Engineer: The target is a NERD domain-containing protein from an unclassified Fibrobacter, possibly just one domain of it: MDTVLLHETGIYVFETKNISGAISGSIEQKQWSQIVNSRASHSFYNPVLQNMGHMRALLHKLHVRLEKTPIYSFIVFSDRCTLRLAPVSGTFGRGDDCWRLLHLSELKGVLKESMMKRPSIYHSKQLETWWKELQSCVNVDESVKKSHAESIQRLHHHN

The starting design is a 63-residue minibinder: MRERETYLKIGGRRRRVESFEDEDGNRFYRSPSSSSRFFLVDFGRRRRRRRLFLTAILSFFYS

A model of the two together, with the target as the first chain:
């Protein structure tokens, strides 16, 4: 799972694909195709299915149900690629667009459209509670975690 | 969890964004006021590959 946005209108879950080429597939296929040129193609896991799994894990962690929670899946591709598939949006059976493919350049417009068409149902207190619940997975004893001997973030460069 | 100062370049200007980073490299963002309209979590690794994406989301709220 790449990024989660907790907003007054709902939960927005993002999967990013920083790739080029022509992208083809369908919502039902487990593997999509990336055609780089006439002699190079790759397959990759269907990002709509991948992000659906992320959404289900997130809902479980927040102790909320899909049917009662406005949650939206955005698959954001690099502007360097061409999306050769349809449809580019659909539902999880809630009657509203629950997943959507877009290019990065479309992101601000799509977010604005999505938030303007939906009611503001979450108060900041609820959003902050969820935000803190996502932090609490780390440890309830934050001072011990912040001892910094084990949490020096620059060590993530050891790869 | 560590507090971090995060800056975005929006229209050629730097804007400070309140954030925290945990030991796994996840970053937690909130709007700067008590009437927060959003909270953001950027999970896991390869955060650098998402810099343009993250900037676009945050700038949407700060523009």
């Amino acid at each position: 799972m790449d990024t989660v946005l907790l907003h007054e209108t709902g939960i927005y879950v993002f999967e990013t694909k920083n790739i080029s080429g022509a992208i083809s597939g369908s919502i039902e296929q487990k593997q999509w195709s990336q055609i780089v040129n006439s002699r190079a193609s790759h397959s990759f896991y269907n990002p709509v299915l991948q992000n659906m799994g992320h959404m289900r894990a997130l809902l479980h962690k927040l102790h909320v149900r899909l049917e009662k929670t406005p949650i939206y899946s955005f698959i954001v591709f690099s502007d360097r690629c061409t999306l050769r598939l349809a449809p580019v949006s659909g539902t999880f059976g809630r009657g509203d667009d629950c997943w959507r493919l877009l290019h990065l350049s479309e992101l601000k417009g799509v977010l604005k459209e999505s938030m303007m068409k939906r009611p503001s149902i979450y108060h900041s207190k609820q959003l902050e509670t969820w935000w803190k619940e996502l932090q609490s997975c780390v440890n309830v004893d934050e001072s011990v975690k912040k001892s910094h001997a084990e949490s020096i973030q620059r060590l993530h460069h050891h790869n | 969890m560590r507090e971090r100062e995060t800056y975005l370049k929006i229209g050629g200007r730097r804007r400070r964004v309140e954030s925290f980073e945990d030991e796994d490299g996840n970053r937690f963002y909130r709007s700067p006021s008590s009437s927060s309209r959003f909270f953001l979590v950027d999970f896991g690794r390869r955060r650098r590959r998402r810099r343009l994406f993250l900037t676009a989301i945050l700038s949407f709220f700060y523009s």

Where do they meet?

Analyst: The binder's fourth strand pairs with the target strand running from D2 to L6. Aromatic binder side chains gather around target W131, while the binder's helix lies across target F14, T16 and the helical stretch from L104 to M115. All structures and binding effects here are computed, not measured.

Engineer: Each round mutates the baseline, the best binder so far. If we swap in D42→K, does the predicted hold change?

Analyst: Yes, it weakens. On the pairing strand, D42 hydrogen-bonds to target T3. Lysine trades that for a salt bridge with target D2, and binder R50 stops resting against D2. The exchange appears to be a poor one.

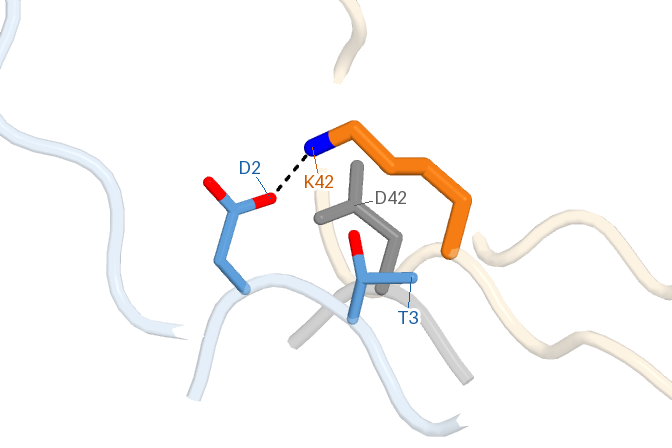
D42→K beside target D2 and T3, with the old side chain gray, the new one orange and target residues blue. Only one of the repeated predictions is pictured each time, with dashes for its possible hydrogen bonds; the text counts only contacts that most of the models share.

Engineer: Any predicted binding penalty from A56→W?

Analyst: Yes, a penalty. This helix alanine only grazes target L104, L107 and K108. Tryptophan leans on L104 and K108, but binder F53 loses L104, and contacts with target L134 and Q135 go too. The bulky ring may displace its neighbors.

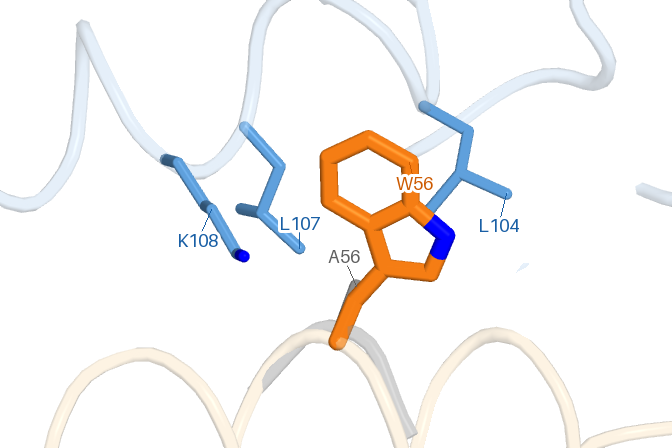
A56→W with target L104, L107 and K108.

Engineer: Would T6→V make the binder better?

Analyst: Probably not; predicted binding looks unchanged. Neither residue makes lasting target contact from the first strand. A salt bridge appears between binder R37 and target E8, without evident benefit.

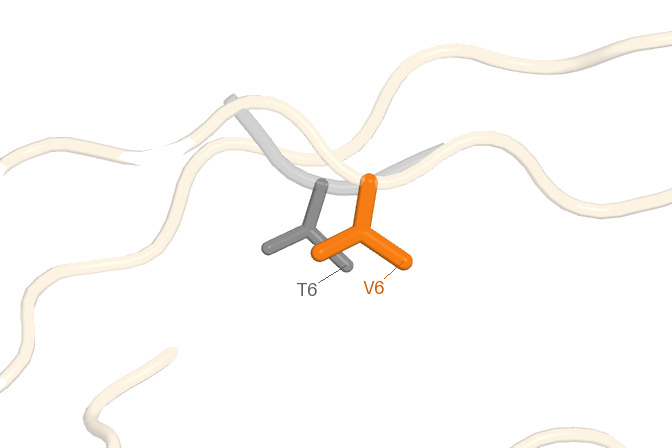
T6→V, with no target residue near enough to draw.

Engineer: Categorise F53→E: is it expected to enhance affinity, reduce it or be neutral?

Analyst: Affinity-reducing, as modelled. From the helix, F53 nestles among target T3, F14, T16, V76, L104 and L107. Glutamate merely brushes L104, and binder R50 loses its salt bridge to target D2. A charge likely suits this largely hydrophobic patch poorly.

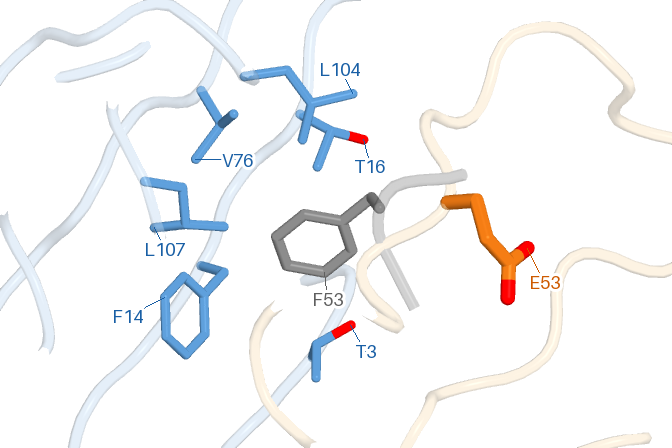
F53→E with target T3, F14, T16, V76, L104 and L107.

Engineer: With S36→P and F60→V together, does the binder hold on any differently?

Analyst: Yes, it is predicted to hold on far better, and this becomes the baseline. In the loop, proline skims target S124 as serine does. On the helix, valine keeps target K108, L111 and K112 but gives up M115. Binder L40 gains a backbone hydrogen bond to target W131, and binder F53 leaves target T3 and reaches N18 and F77. A stiffer loop or a smaller helix residue could help the binder settle, but neither mutation can be credited alone.

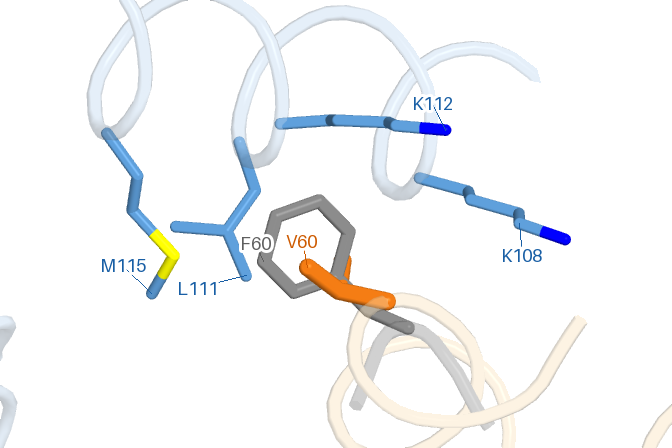
F60→V with target K108, L111, K112 and M115, the old binder overlaid on the new pose.

Engineer: Does F39→M carry a binding penalty?

Analyst: It does in the prediction. Methionine preserves the strand's backbone bond to target L6 and still meets L6, L127, E128 and W131, though not S124. Binder Y29 and L40 both lose backbone hydrogen bonds to W131. A flat ring may brace this area better than a flexible chain.

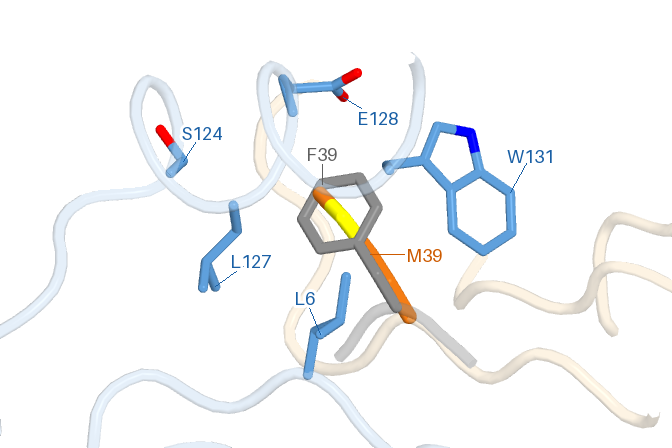
F39→M with target L6, S124, L127, E128 and W131.

Engineer: Would P36→I improve the binder?

Analyst: Probably not; predicted binding looks far worse. Proline's faint touch on target S124 disappears, as do the bonds from binder Y29 and L40 to target W131. With so little direct contact, proline may matter by shaping the loop ahead of the pairing strand.

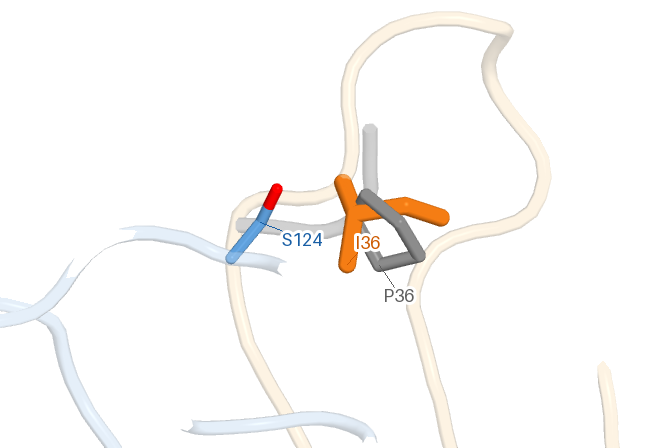
P36→I near target S124.

Engineer: How would you categorise S59→A?

Analyst: Affinity-neutral, by prediction. Both small residues rest against target K108 from the helix, so the hydroxyl seems dispensable.

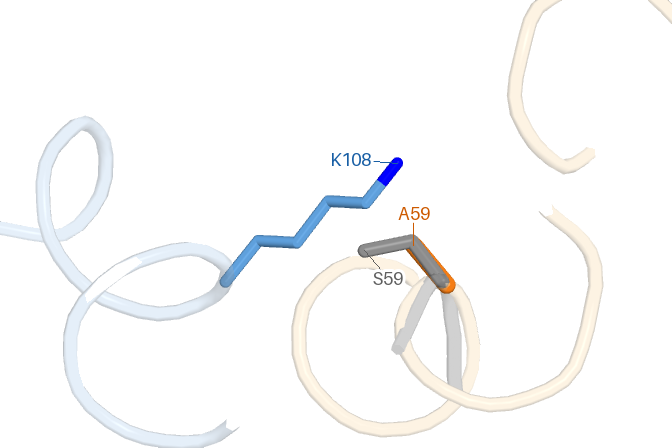
S59→A beside target K108.

Engineer: If we swap in D42→P and I57→W, does the hold change?

Analyst: Yes, the predicted hold is far weaker. In the baseline, D42 bonds to target T3 and the helix residue I57 touches T3 and F14. The variant cannot be placed reliably, so its contacts are unknown. Proline might distort the strand, or tryptophan might crowd the helix face.

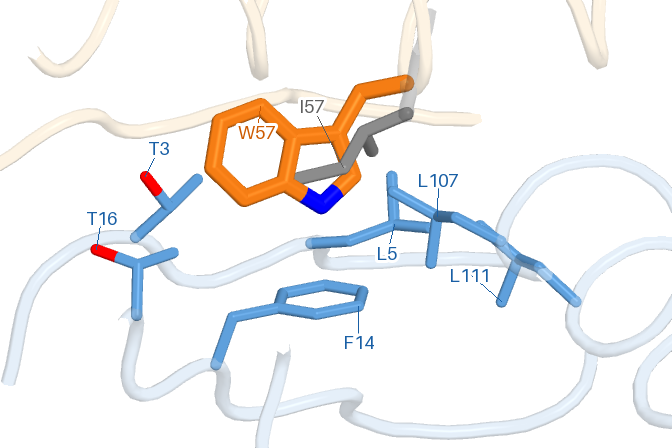
I57→W with target T3, L5, F14, T16, L107 and L111.

Engineer: Any binding penalty from E18→V?

Analyst: None; it's a predicted bonus, and we have a new baseline. Neither residue, on the second strand, keeps contact with the target, and binder R30 even loses its salt bridge to target E128. The contacts don't explain the gain, though valine's preference for strands might steady the binder's sheet.

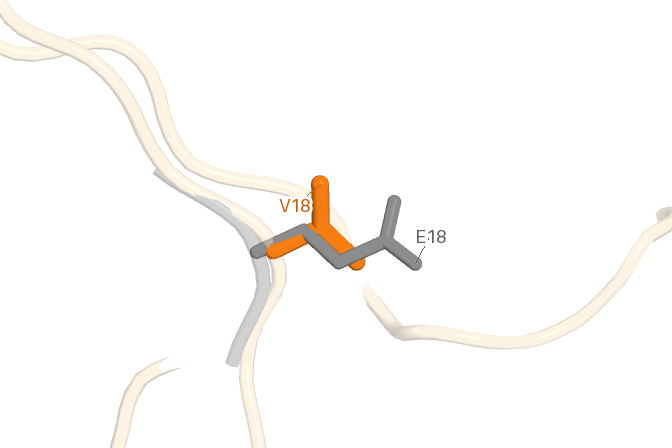
E18→V, with no target residue within drawing range.

Engineer: Would L52→A make it better?

Analyst: Probably not; the modelled binding stays about level. Leucine and alanine alike only graze target L104, so this helix position seems peripheral.

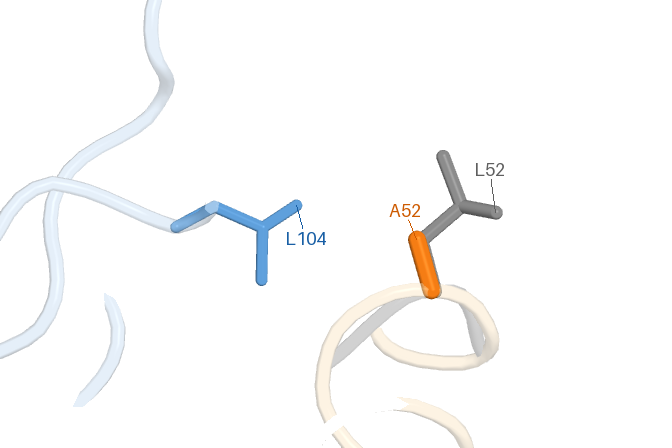
L52→A near target L104.

Engineer: Which category does F39→S fall into?

Analyst: Strongly affinity-reducing, in the prediction. Serine retains the backbone bond to target L6 and touches L6 and W131, but cannot reach L127 or E128. Binder L40 again loses its bond to W131. Alongside the methionine result, this suggests that the site wants a large ring as well as strand pairing.

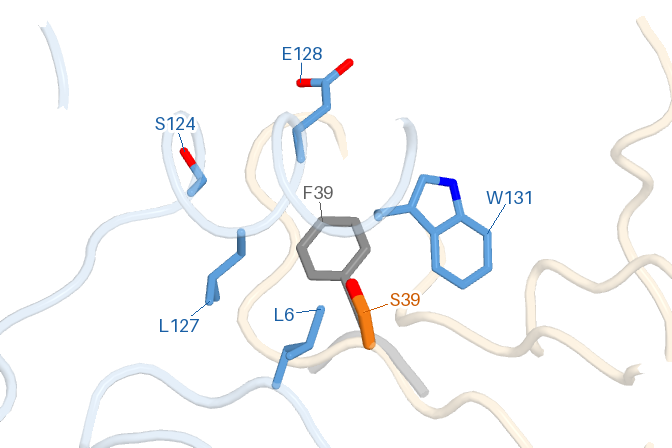
F39→S with target L6, S124, L127, E128 and W131.

Engineer: Put in R50→Y and V60→S, both on the helix. Does the binder hold on differently?

Analyst: Yes, it is expected to lose much of its hold. Tyrosine keeps target T16 but forfeits arginine's salt bridge and hydrogen bond to D2. Serine loses target K108 and sets a polar group beside L111. Either change could be responsible, or both.

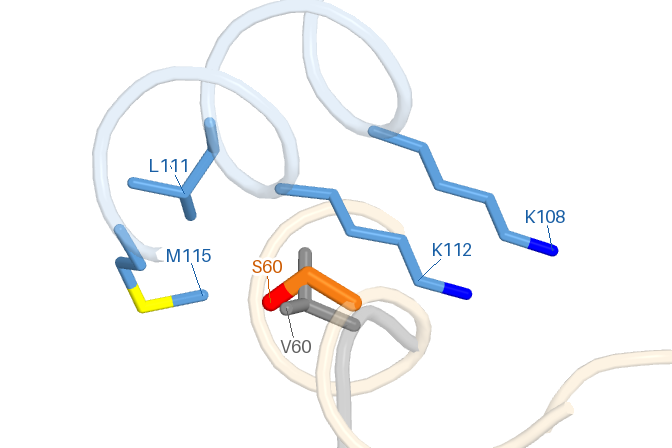
V60→S with target K108, L111, K112 and M115.

Engineer: Is there a penalty for S35→N?

Analyst: None is predicted, and no bonus either. Asparagine turns a glancing loop contact with target S124 into a hydrogen bond, which perhaps only replaces one with water.

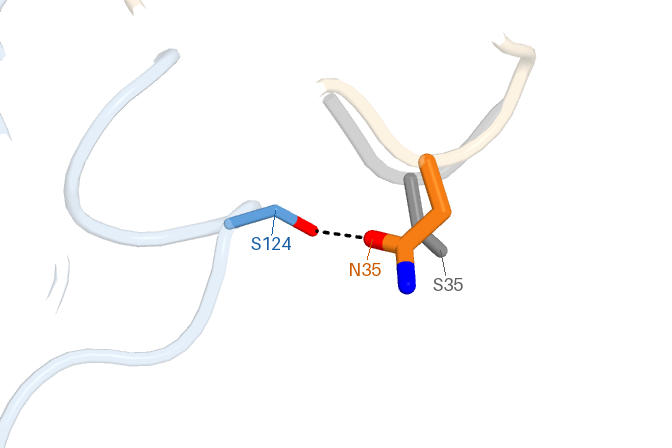
S35→N beside target S124.

Engineer: Would S59→K with F61→L make a better binder?

Analyst: Probably not; predicted binding looks worse. Lysine still touches target K108, but brings like charges together. At the helix end, leucine keeps target L5 while losing phenylalanine's reach to H7 and M115. Repulsion and reduced coverage are both plausible causes.

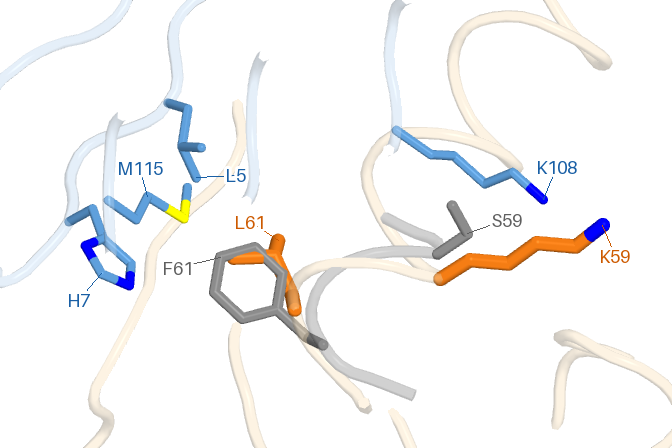
F61→L and S59→K with target L5, H7, K108 and M115.

Engineer: Categorise F28→Y.

Analyst: Affinity-neutral, as computed. On the third strand, tyrosine stays against target W131 and Q135, though it loses L134. Either aromatic ring seems adequate.

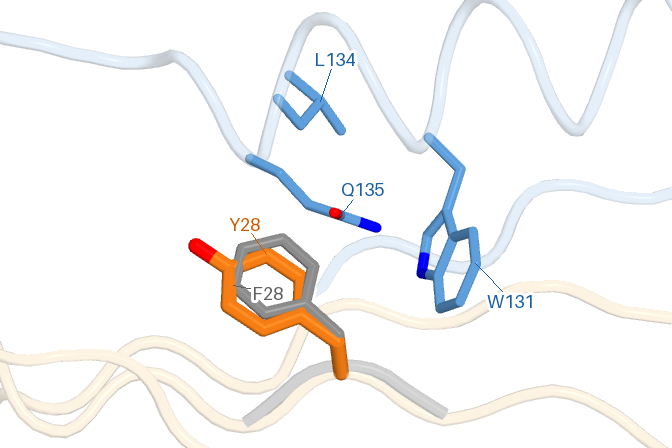
F28→Y with target W131, L134 and Q135.

Engineer: If we swap in I57→Y and F61→N, is the hold any different?

Analyst: Yes, it is predicted to be far weaker. Tyrosine meets target L107 in place of T3 and F14, while asparagine abandons L5, H7 and M115 altogether. Binder L40 also loses its bond to target W131. The helix seems to lose its hydrophobic seating, though the two effects can't be separated.

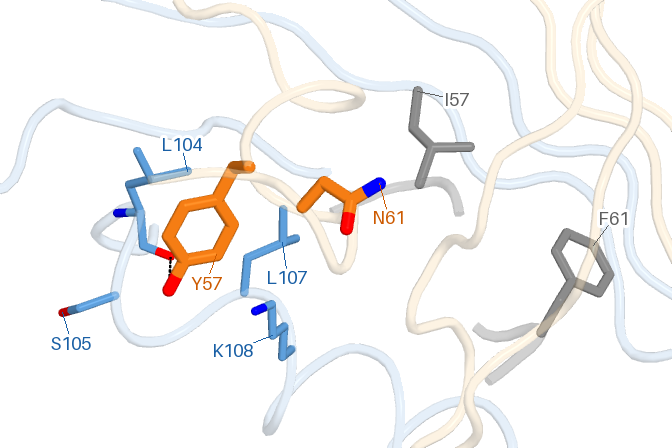
I57→Y and F61→N with target L104, S105, L107 and K108, the old binder overlaid on the new pose.

Engineer: So which design comes out best overall?

Analyst: The one carrying E18→V, S36→P and F60→V. It is predicted to bind far better than the start, with a confidently modelled interface. Its sequence is: MRERETYLKIGGRRRRVVSFEDEDGNRFYRSPSSSPRFFLVDFGRRRRRRRLFLTAILSVFYS

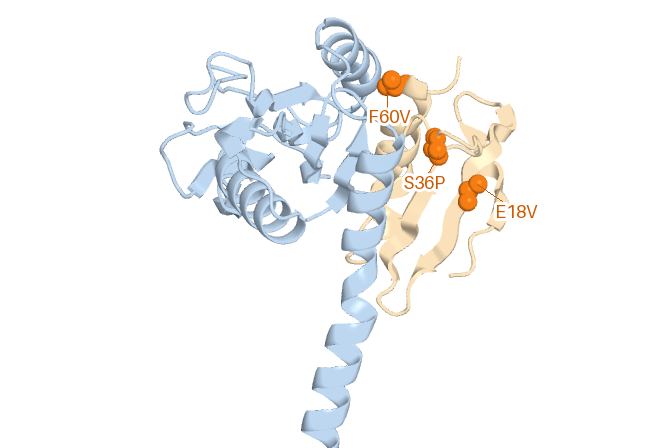
The final complex, with the target pale blue, the binder pale orange and side chains that differ from the start as orange spheres.

Engineer: What does this target want from a binder?

Analyst: The predictions favor a strand, binder residues 39 to 43, paired with target D2, V4 and L6, with D42 bonding to target T3. Around target W131 they favor aromatics: phenylalanine at binder position 39, and phenylalanine or tyrosine at 28. Proline at 36 and valine at 18 may lend support through the binder's shape.

On the binder's helix, they favor a hydrophobic ring at 53 for the patch around target V76 and L104. The best design also has R50 against target D2, medium-sized hydrophobic residues at 57 and 60, and F61 covering target L5, H7 and M115, although the evidence for these comes from paired mutations. Binder positions 6, 35, 52 and 59 tolerate the modest changes tried.

The predictions argue against replacing F39 with methionine or serine, isoleucine at 36, lysine at 42, a negative charge at 53 and tryptophan at 56. More tentatively, avoid proline in the pairing strand, large rings at 57, polar residues at 60 or 61, and a positive charge beside target K108.